Q: What is the target, and how does the starting design sit on it?

A: The target is a bacterial MmcQ/YjbR family DNA-binding protein. All structures and binding outcomes here are computed, not measured.

Target: MTADEFRNLALELPGAEERSHMDHPDFRVGGKIFATLGPGEEWGMVKLTPDQQATFVEAEPEAFEPVKGGWGLKGATRVNLDTAREPGVVRALDAAWRNTAPKSLIQKYDRR

Starting binder: MRRYYRYIRKLRRRLRRVRSIEELDELAEDTMDVIIIAFYEPYDAREVIRRLEELLKRVKRRKAELERELQ

Predicted starting complex, target first:
């Protein structure tokens, strides 16, 4: 998928806002990052738990892998946009958003 | 590499001016993401990463201090 497709999917989530730091996009809900596009917009990142990360990596190892360094051990997950498929990315973004969003916003979204 | 040192100075300046938990949380988020992207640089970014990790620890300490002051 393209970086614009990833961006659009992230921004469809309730309360999602795009900001930028060091010239690359980040996607926040409640002021906290749940996803980013990496430098050059060649890869994405989603903030998953370690258990969620293991599930996504096992199911689609060509698309998902831990980011390098200690944050990868904490669940931060690289998305290879060239090989990632939309259904998997949608599920990953939803999980990252649910890990990050205020509970009241999640509850409102789930009642719809 | 010079972009990272310039950005670290900007983050340190923000830390000195911070007045709220919200600002500290945002500063921690920005710092974390810069650490992640630094690991993907084609050059040796270990010093940059070490400085960013130090800064993140200071942000977390300042947050704990401010939380105690607000109680």
């Amino acid at each position: 998928m393209t970086a614009d497709e990833f961006r659009n999917l992230a921004l469809e989530l309730p309360g999602a806002e795009e900001r930028s730091h060091m010239d690359h996009p980040d996607f926040r809900v409640g002021g906290k990052i749940f996803a980013t596009l990496g430098p050059g917009e060649e890869w994405g990142m989603v903030k998953l738990t370690p258990d969620q990360q293991a599930t996504f990596v096992e199911a689609e190892p060509e698309a998902f892998e831990p980011v390098k360094g200690g944050w990868g051990l904490k669940g931060a997950t690289r998305v290879n946009l060239d090989t990632a498929r939309e259904p998997g990315v949608v599920r990953a973004l939803d999980a990252a958003w649910r890990n990050t969003a205020p509970k009241s916003l999640i509850q409102k979204y789930d009642r719809r | 590499m010079r972009r990272y040192y310039r950005y670290i100075r900007k983050l340190r300046r923000r830390l000195r001016r911070v007045r709220s938990i919200e600002e500290l949380d945002e500063l921690a988020e920005d710092t974390m993401d810069v650490i992640i992207i630094a690991f993907y640089e084609p050059y040796d970014a270990r010093e940059v990463i070490r400085r960013l990790e130090e800064l993140l620890k200071r942000v977390k300490r300042r947050k704990a201090e401010l939380e105690r002051e607000l109680q």

The binder's second helix makes most of the contacts, running from target K32 and I33, past H21 and H24, to W43 and K68. Its first helix rests against target M22, and its third reaches target W71.

Q: Do E29D, D33E and F39K together cost any binding?

A: Yes, binding is predicted to weaken. Binder D29 keeps the salt bridge to target K47 but stops packing on K32. Binder E33 also pairs with K47, but gives up hydrogen bonds to target H21 and H24. Binder K39 only grazes target K68 and G69, where phenylalanine packed. Any of these could be responsible.

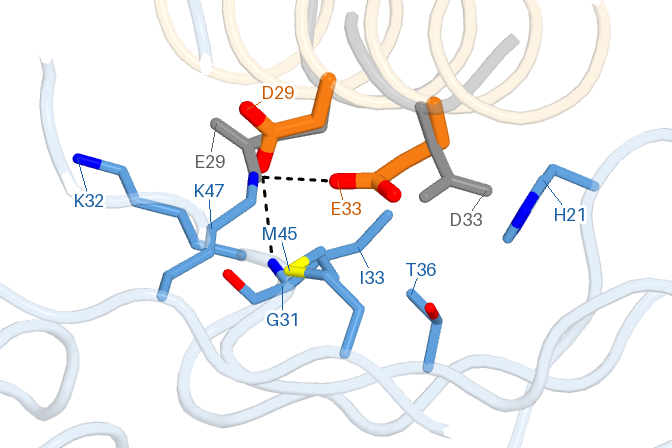
D33E and E29D near target H21, I33 and K47, with old side chains gray, new ones orange and target residues blue. Here and below, any dashes link polar atoms that lie close in one sampled model; a bond that most other predictions lack is treated as absent in the text.

Q: Would you keep L56E or drop it?

A: Keep it; predicted binding improves. Leucine on the third helix only packs against target W71, while glutamate both packs and hydrogen-bonds with it. A long side chain with a polar tip may suit this spot. This variant becomes the incumbent, the best design so far.

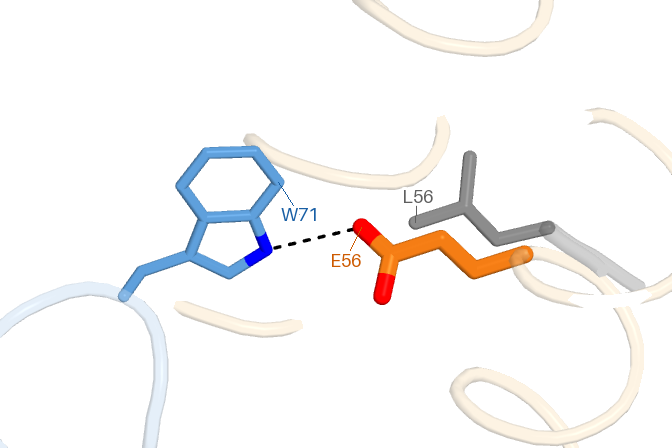
L56E beside target W71.

Q: Tighter or looser after I37E?

A: Much looser by prediction, with no reliable bound arrangement. Binder I37 packs on target M22, H24, P39 and W43. A charge may be costly there, particularly with binder D30 and D33 on the preceding helical turns.

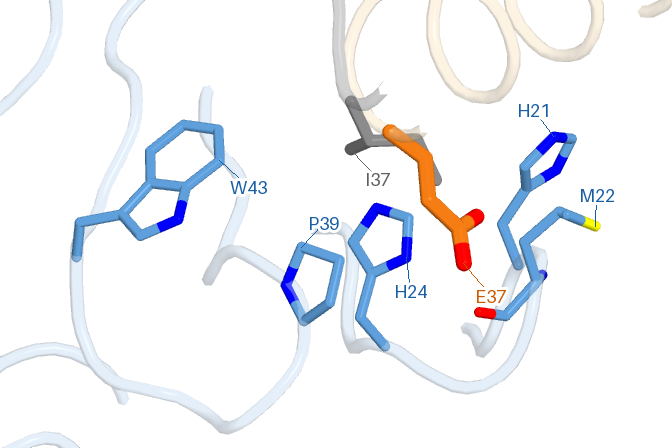
I37E, overlaid on the earlier pose, near target M22, H24, P39 and W43.

Q: Is there a price for E29Q?

A: Yes, modelled binding drops. Glutamine keeps the packing on target K32 and I33 and the hydrogen bond to I33's backbone, but loses the salt bridge to K47. Binder E26 also loses its pairing with target R19. Weaker charge attraction is a plausible cause.

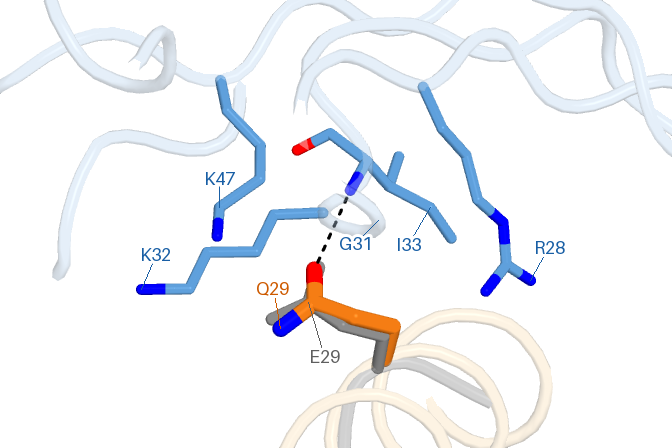
E29Q near target K32, I33 and K47.

Q: Keep or drop the combination of D30R, D33A and I37E?

A: Keep it; binding is expected to improve. Binder E37 hydrogen-bonds to target H21 and H24, taking over from D30 and D33, and packs on H24, P39 and W43. Binder A33 and R30 pack on H21, while binder E26 replaces D30 as the partner of target R28.

Since I37E alone fares badly, context matters. Removing two neighbouring acids, one close to the target's own D26, probably eases repulsion and frees the histidines for E37. All three mutations enter the incumbent.

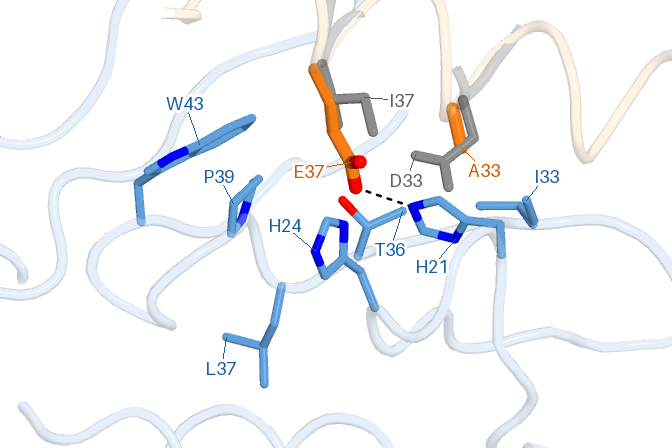
I37E and D33A near target H21, H24, P39 and W43.

Q: Does E29R tighten or loosen binding?

A: It loosens predicted binding greatly, leaving no trustworthy pose. Binder E29 packs on target K32 and I33 and hydrogen-bonds to I33's backbone. Arginine would bring bulk and positive charge near target K32 and K47, probably a poor match.

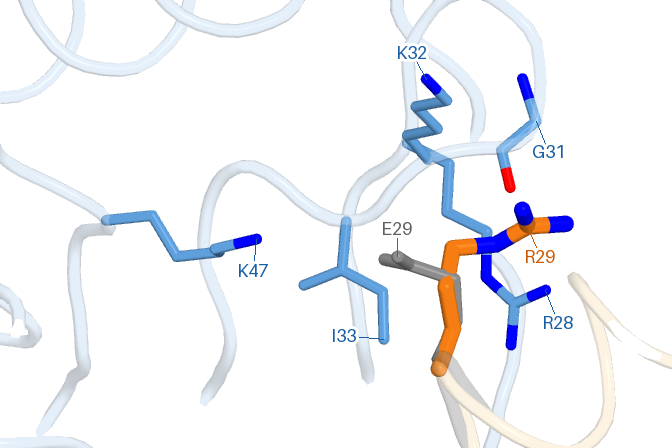
E29R, overlaid on the earlier pose, near target K32, I33 and K47.

Q: Do R3Q, E37K and E56D cost anything?

A: Yes, a great deal of predicted binding. Binder Q3 loses the hydrogen bond to target M22's backbone. Binder K37 loses both histidine hydrogen bonds and packs only on target H24, while the shorter D56 hardly reaches target W71. All three helices lose contacts, so the blame cannot be assigned.

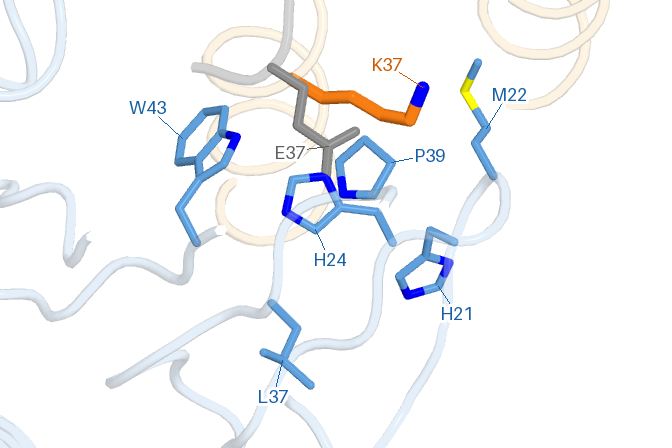
E37K near target H21, H24, P39 and W43.

Q: Would you keep E26T, A33G and I35L?

A: Drop them; predicted binding suffers badly, and no dependable pose emerges. Threonine cannot form binder E26's salt bridge to target R28. Glycine removes the methyl group resting on target H21 and may destabilize the helix. Binder I35 only brushes target W71 to begin with. The separate effects are unknown.

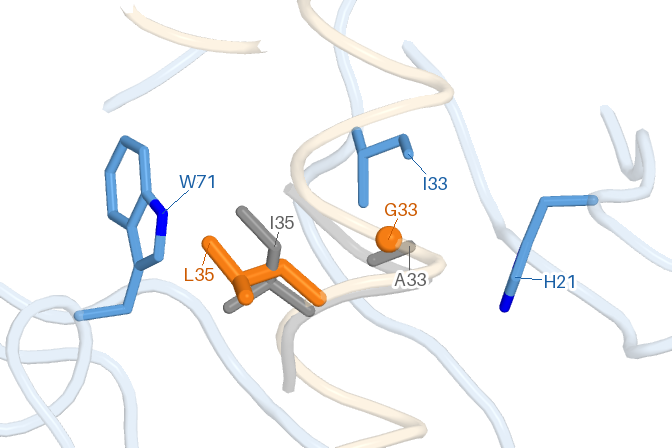
A33G and I35L, overlaid on the earlier pose, near target H21, I33 and W71.

Q: Tighter or looser with E26D?

A: Tighter, in the prediction. Aspartate keeps the salt bridge to target R28, and two hydrogen bonds to the target's backbone appear: binder Y7 to M22, and binder R30 to S20. The shorter acid may let the helices settle more favorably. E26D joins the incumbent.

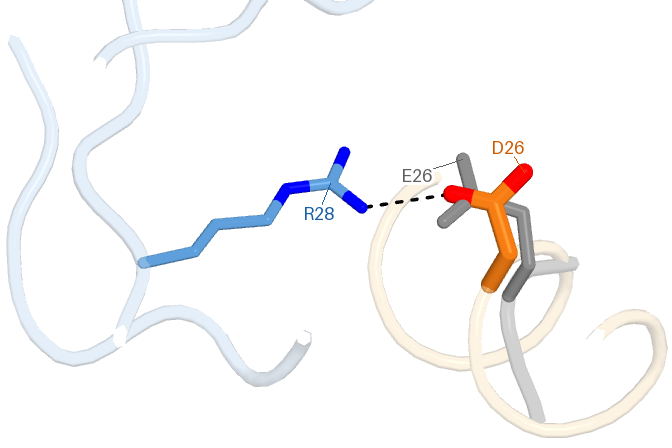
E26D beside target R28.

Q: Is binding lost with E29Q, F39H and E56G?

A: Yes, the predicted loss is large, with no convincing complex. Binder position 29 loses its charge beside target K32, a more polar ring replaces F39 against target K68 and G69, and glycine removes the side chain that meets target W71. E29Q is unfavorable alone in an earlier design, but its share here is unclear.

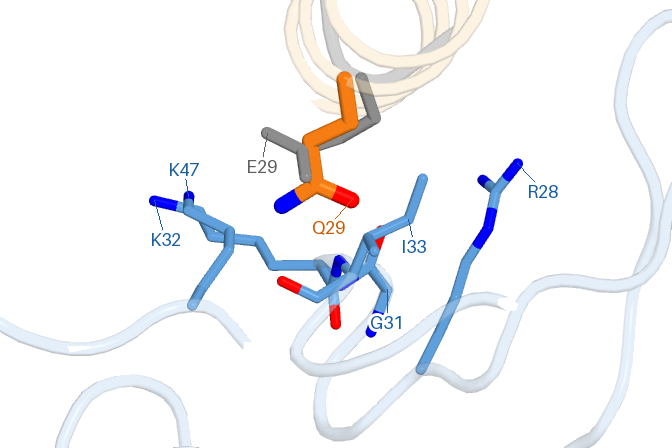
E29Q, overlaid on the earlier pose, near target K32, I33 and K47.

Q: Keep or drop R3M, I36R and Y40A?

A: Drop them; expected binding falls steeply, and the binder's placement becomes uncertain. Methionine cannot make binder R3's salt bridge to target D23. Arginine puts a charge where binder I36 packs among target W43, M45, V67 and W71, and alanine removes Y40's ring from the adjoining surface. Disrupting that greasy patch is a likely contributor.

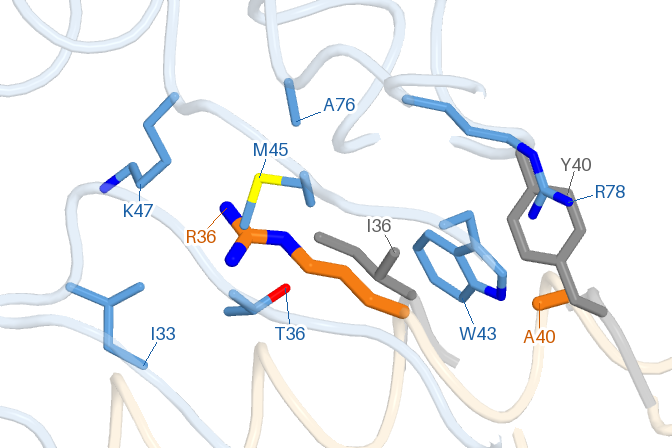
Y40A and I36R, overlaid on the earlier pose, near target W43, M45 and R78.

Q: Which way does binding go with D25E, A33R and E37D?

A: It is predicted to be far looser. Binder position 25 scarcely meets target K32 either way. Binder R33 gains a salt bridge to target D26 and hydrogen bonds to the target's backbone, but the shorter D37 loses the bond to target H21 and the packing on H24 and W43. The backbone bonds made by binder Y7 and R30 also vanish. New contacts apparently cannot repay those displaced.

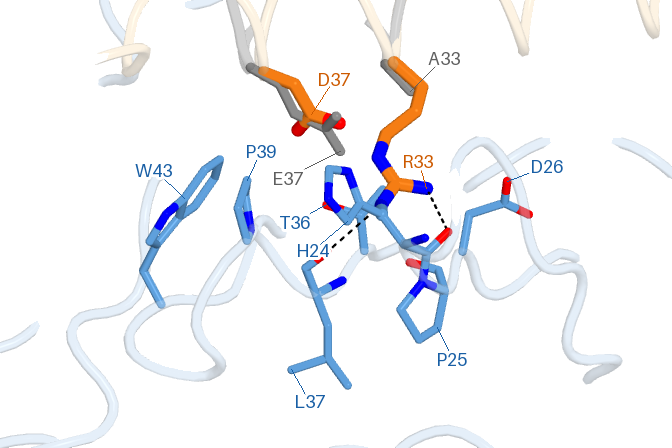
E37D and A33R near target H24, D26, P39 and W43.

Q: Does E56R cost anything?

A: No, predicted binding roughly holds, and the incumbent stays. Arginine packs on target W71 without glutamate's hydrogen bond. Neither that bond nor a negative charge seems essential, and the contacts do not fully explain why leucine does less well.

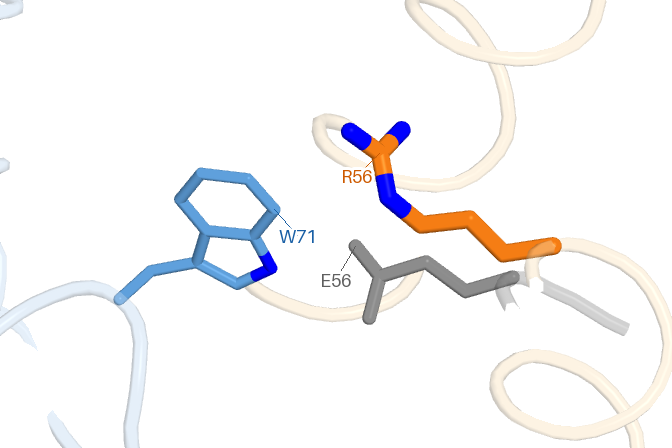
E56R beside target W71.

Q: Is A33L one to keep?

A: Drop it; modelled binding suffers greatly. Leucine still touches target H21 and adds packing on target I33 and T36. However, binder R30 comes off H21, binder M32 comes off target I33, and binder Y7 loses its backbone hydrogen bond. The extra bulk probably disturbs the fit around it.

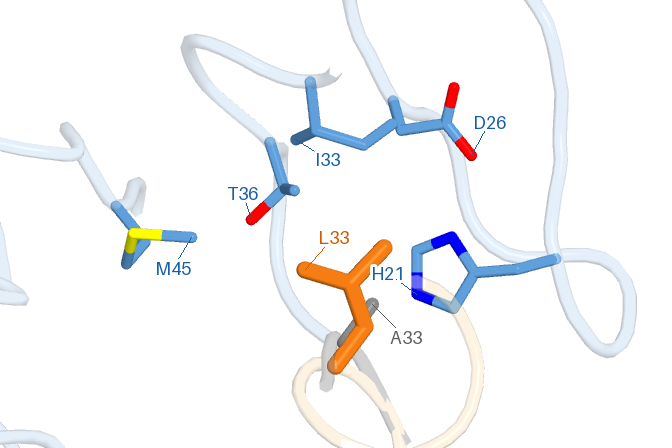
A33L near target H21, I33 and T36.

Q: Tighter or looser after Y7F, A33I and V34I?

A: Far looser, as computed. Binder F7 lacks the hydroxyl that bonds to target M22's backbone. Isoleucine at binder 33 reaches target I33 and T36, as leucine does, and binder I34 adds contact with target H21. Further along, binder I36 leaves target M45 and binder Y40 leaves target V67. Crowding would fit, though the lost hydroxyl may matter too.

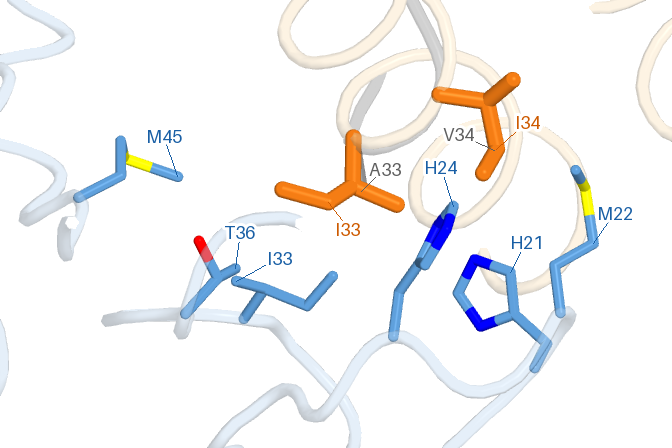
A33I and V34I near target H21, M22, I33 and T36.

Q: Does Y40T carry a cost?

A: Yes, predicted binding declines. Tyrosine, toward the end of the second helix, packs on target W43, V67, K68 and R78 and hydrogen-bonds to K68's backbone. Threonine keeps only the W43 contact and seems too short to span this surface.

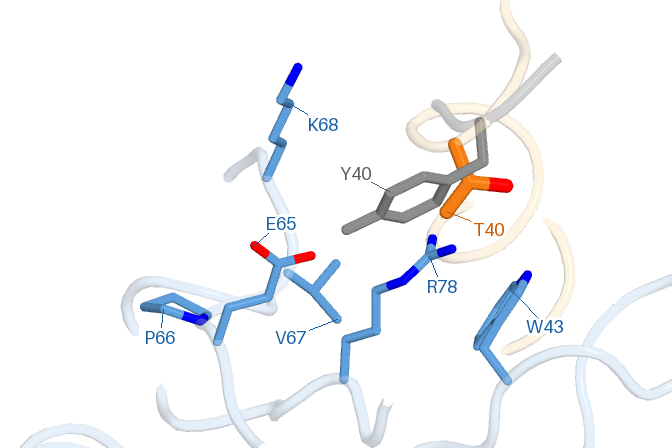
Y40T near target W43, V67, K68 and R78.

Q: Which design comes out best?

A: The incumbent carrying E26D, D30R, D33A, I37E and L56E. It is predicted to bind far better than the start, and its interface is modelled with confidence.

Final binder: MRRYYRYIRKLRRRLRRVRSIEELDDLAERTMAVIIEAFYEPYDAREVIRRLEELEKRVKRRKAELERELQ

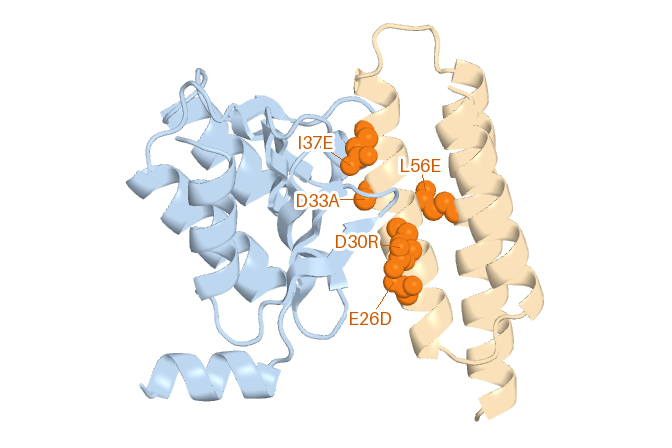
The final complex, with the target pale blue, the binder pale orange and the side chains that differ from the start as orange spheres.

Q: What does this target want from a binder?

A: The predictions favor a closely fitting second helix with carefully placed acids: aspartate at binder 26 for target R28, glutamate at 29 beside target K32 and I33, and glutamate at 37 for target H21 and H24. That last one is favored in company with R30 and a small A33, and not with aspartates at both positions.

Binder I36, F39 and Y40 cover the surface around target W43, V67, K68 and W71, with the trials supporting a large ring most directly at 40. Binder R3, Y4 and Y7 hold target M22, and a long polar side chain of either charge suits position 56 against target W71.

The predictions argue against arginine or glutamine at binder 29, bulk at 33 and a short side chain at 40. Added contacts at one position appear to help only when the surrounding fit survives.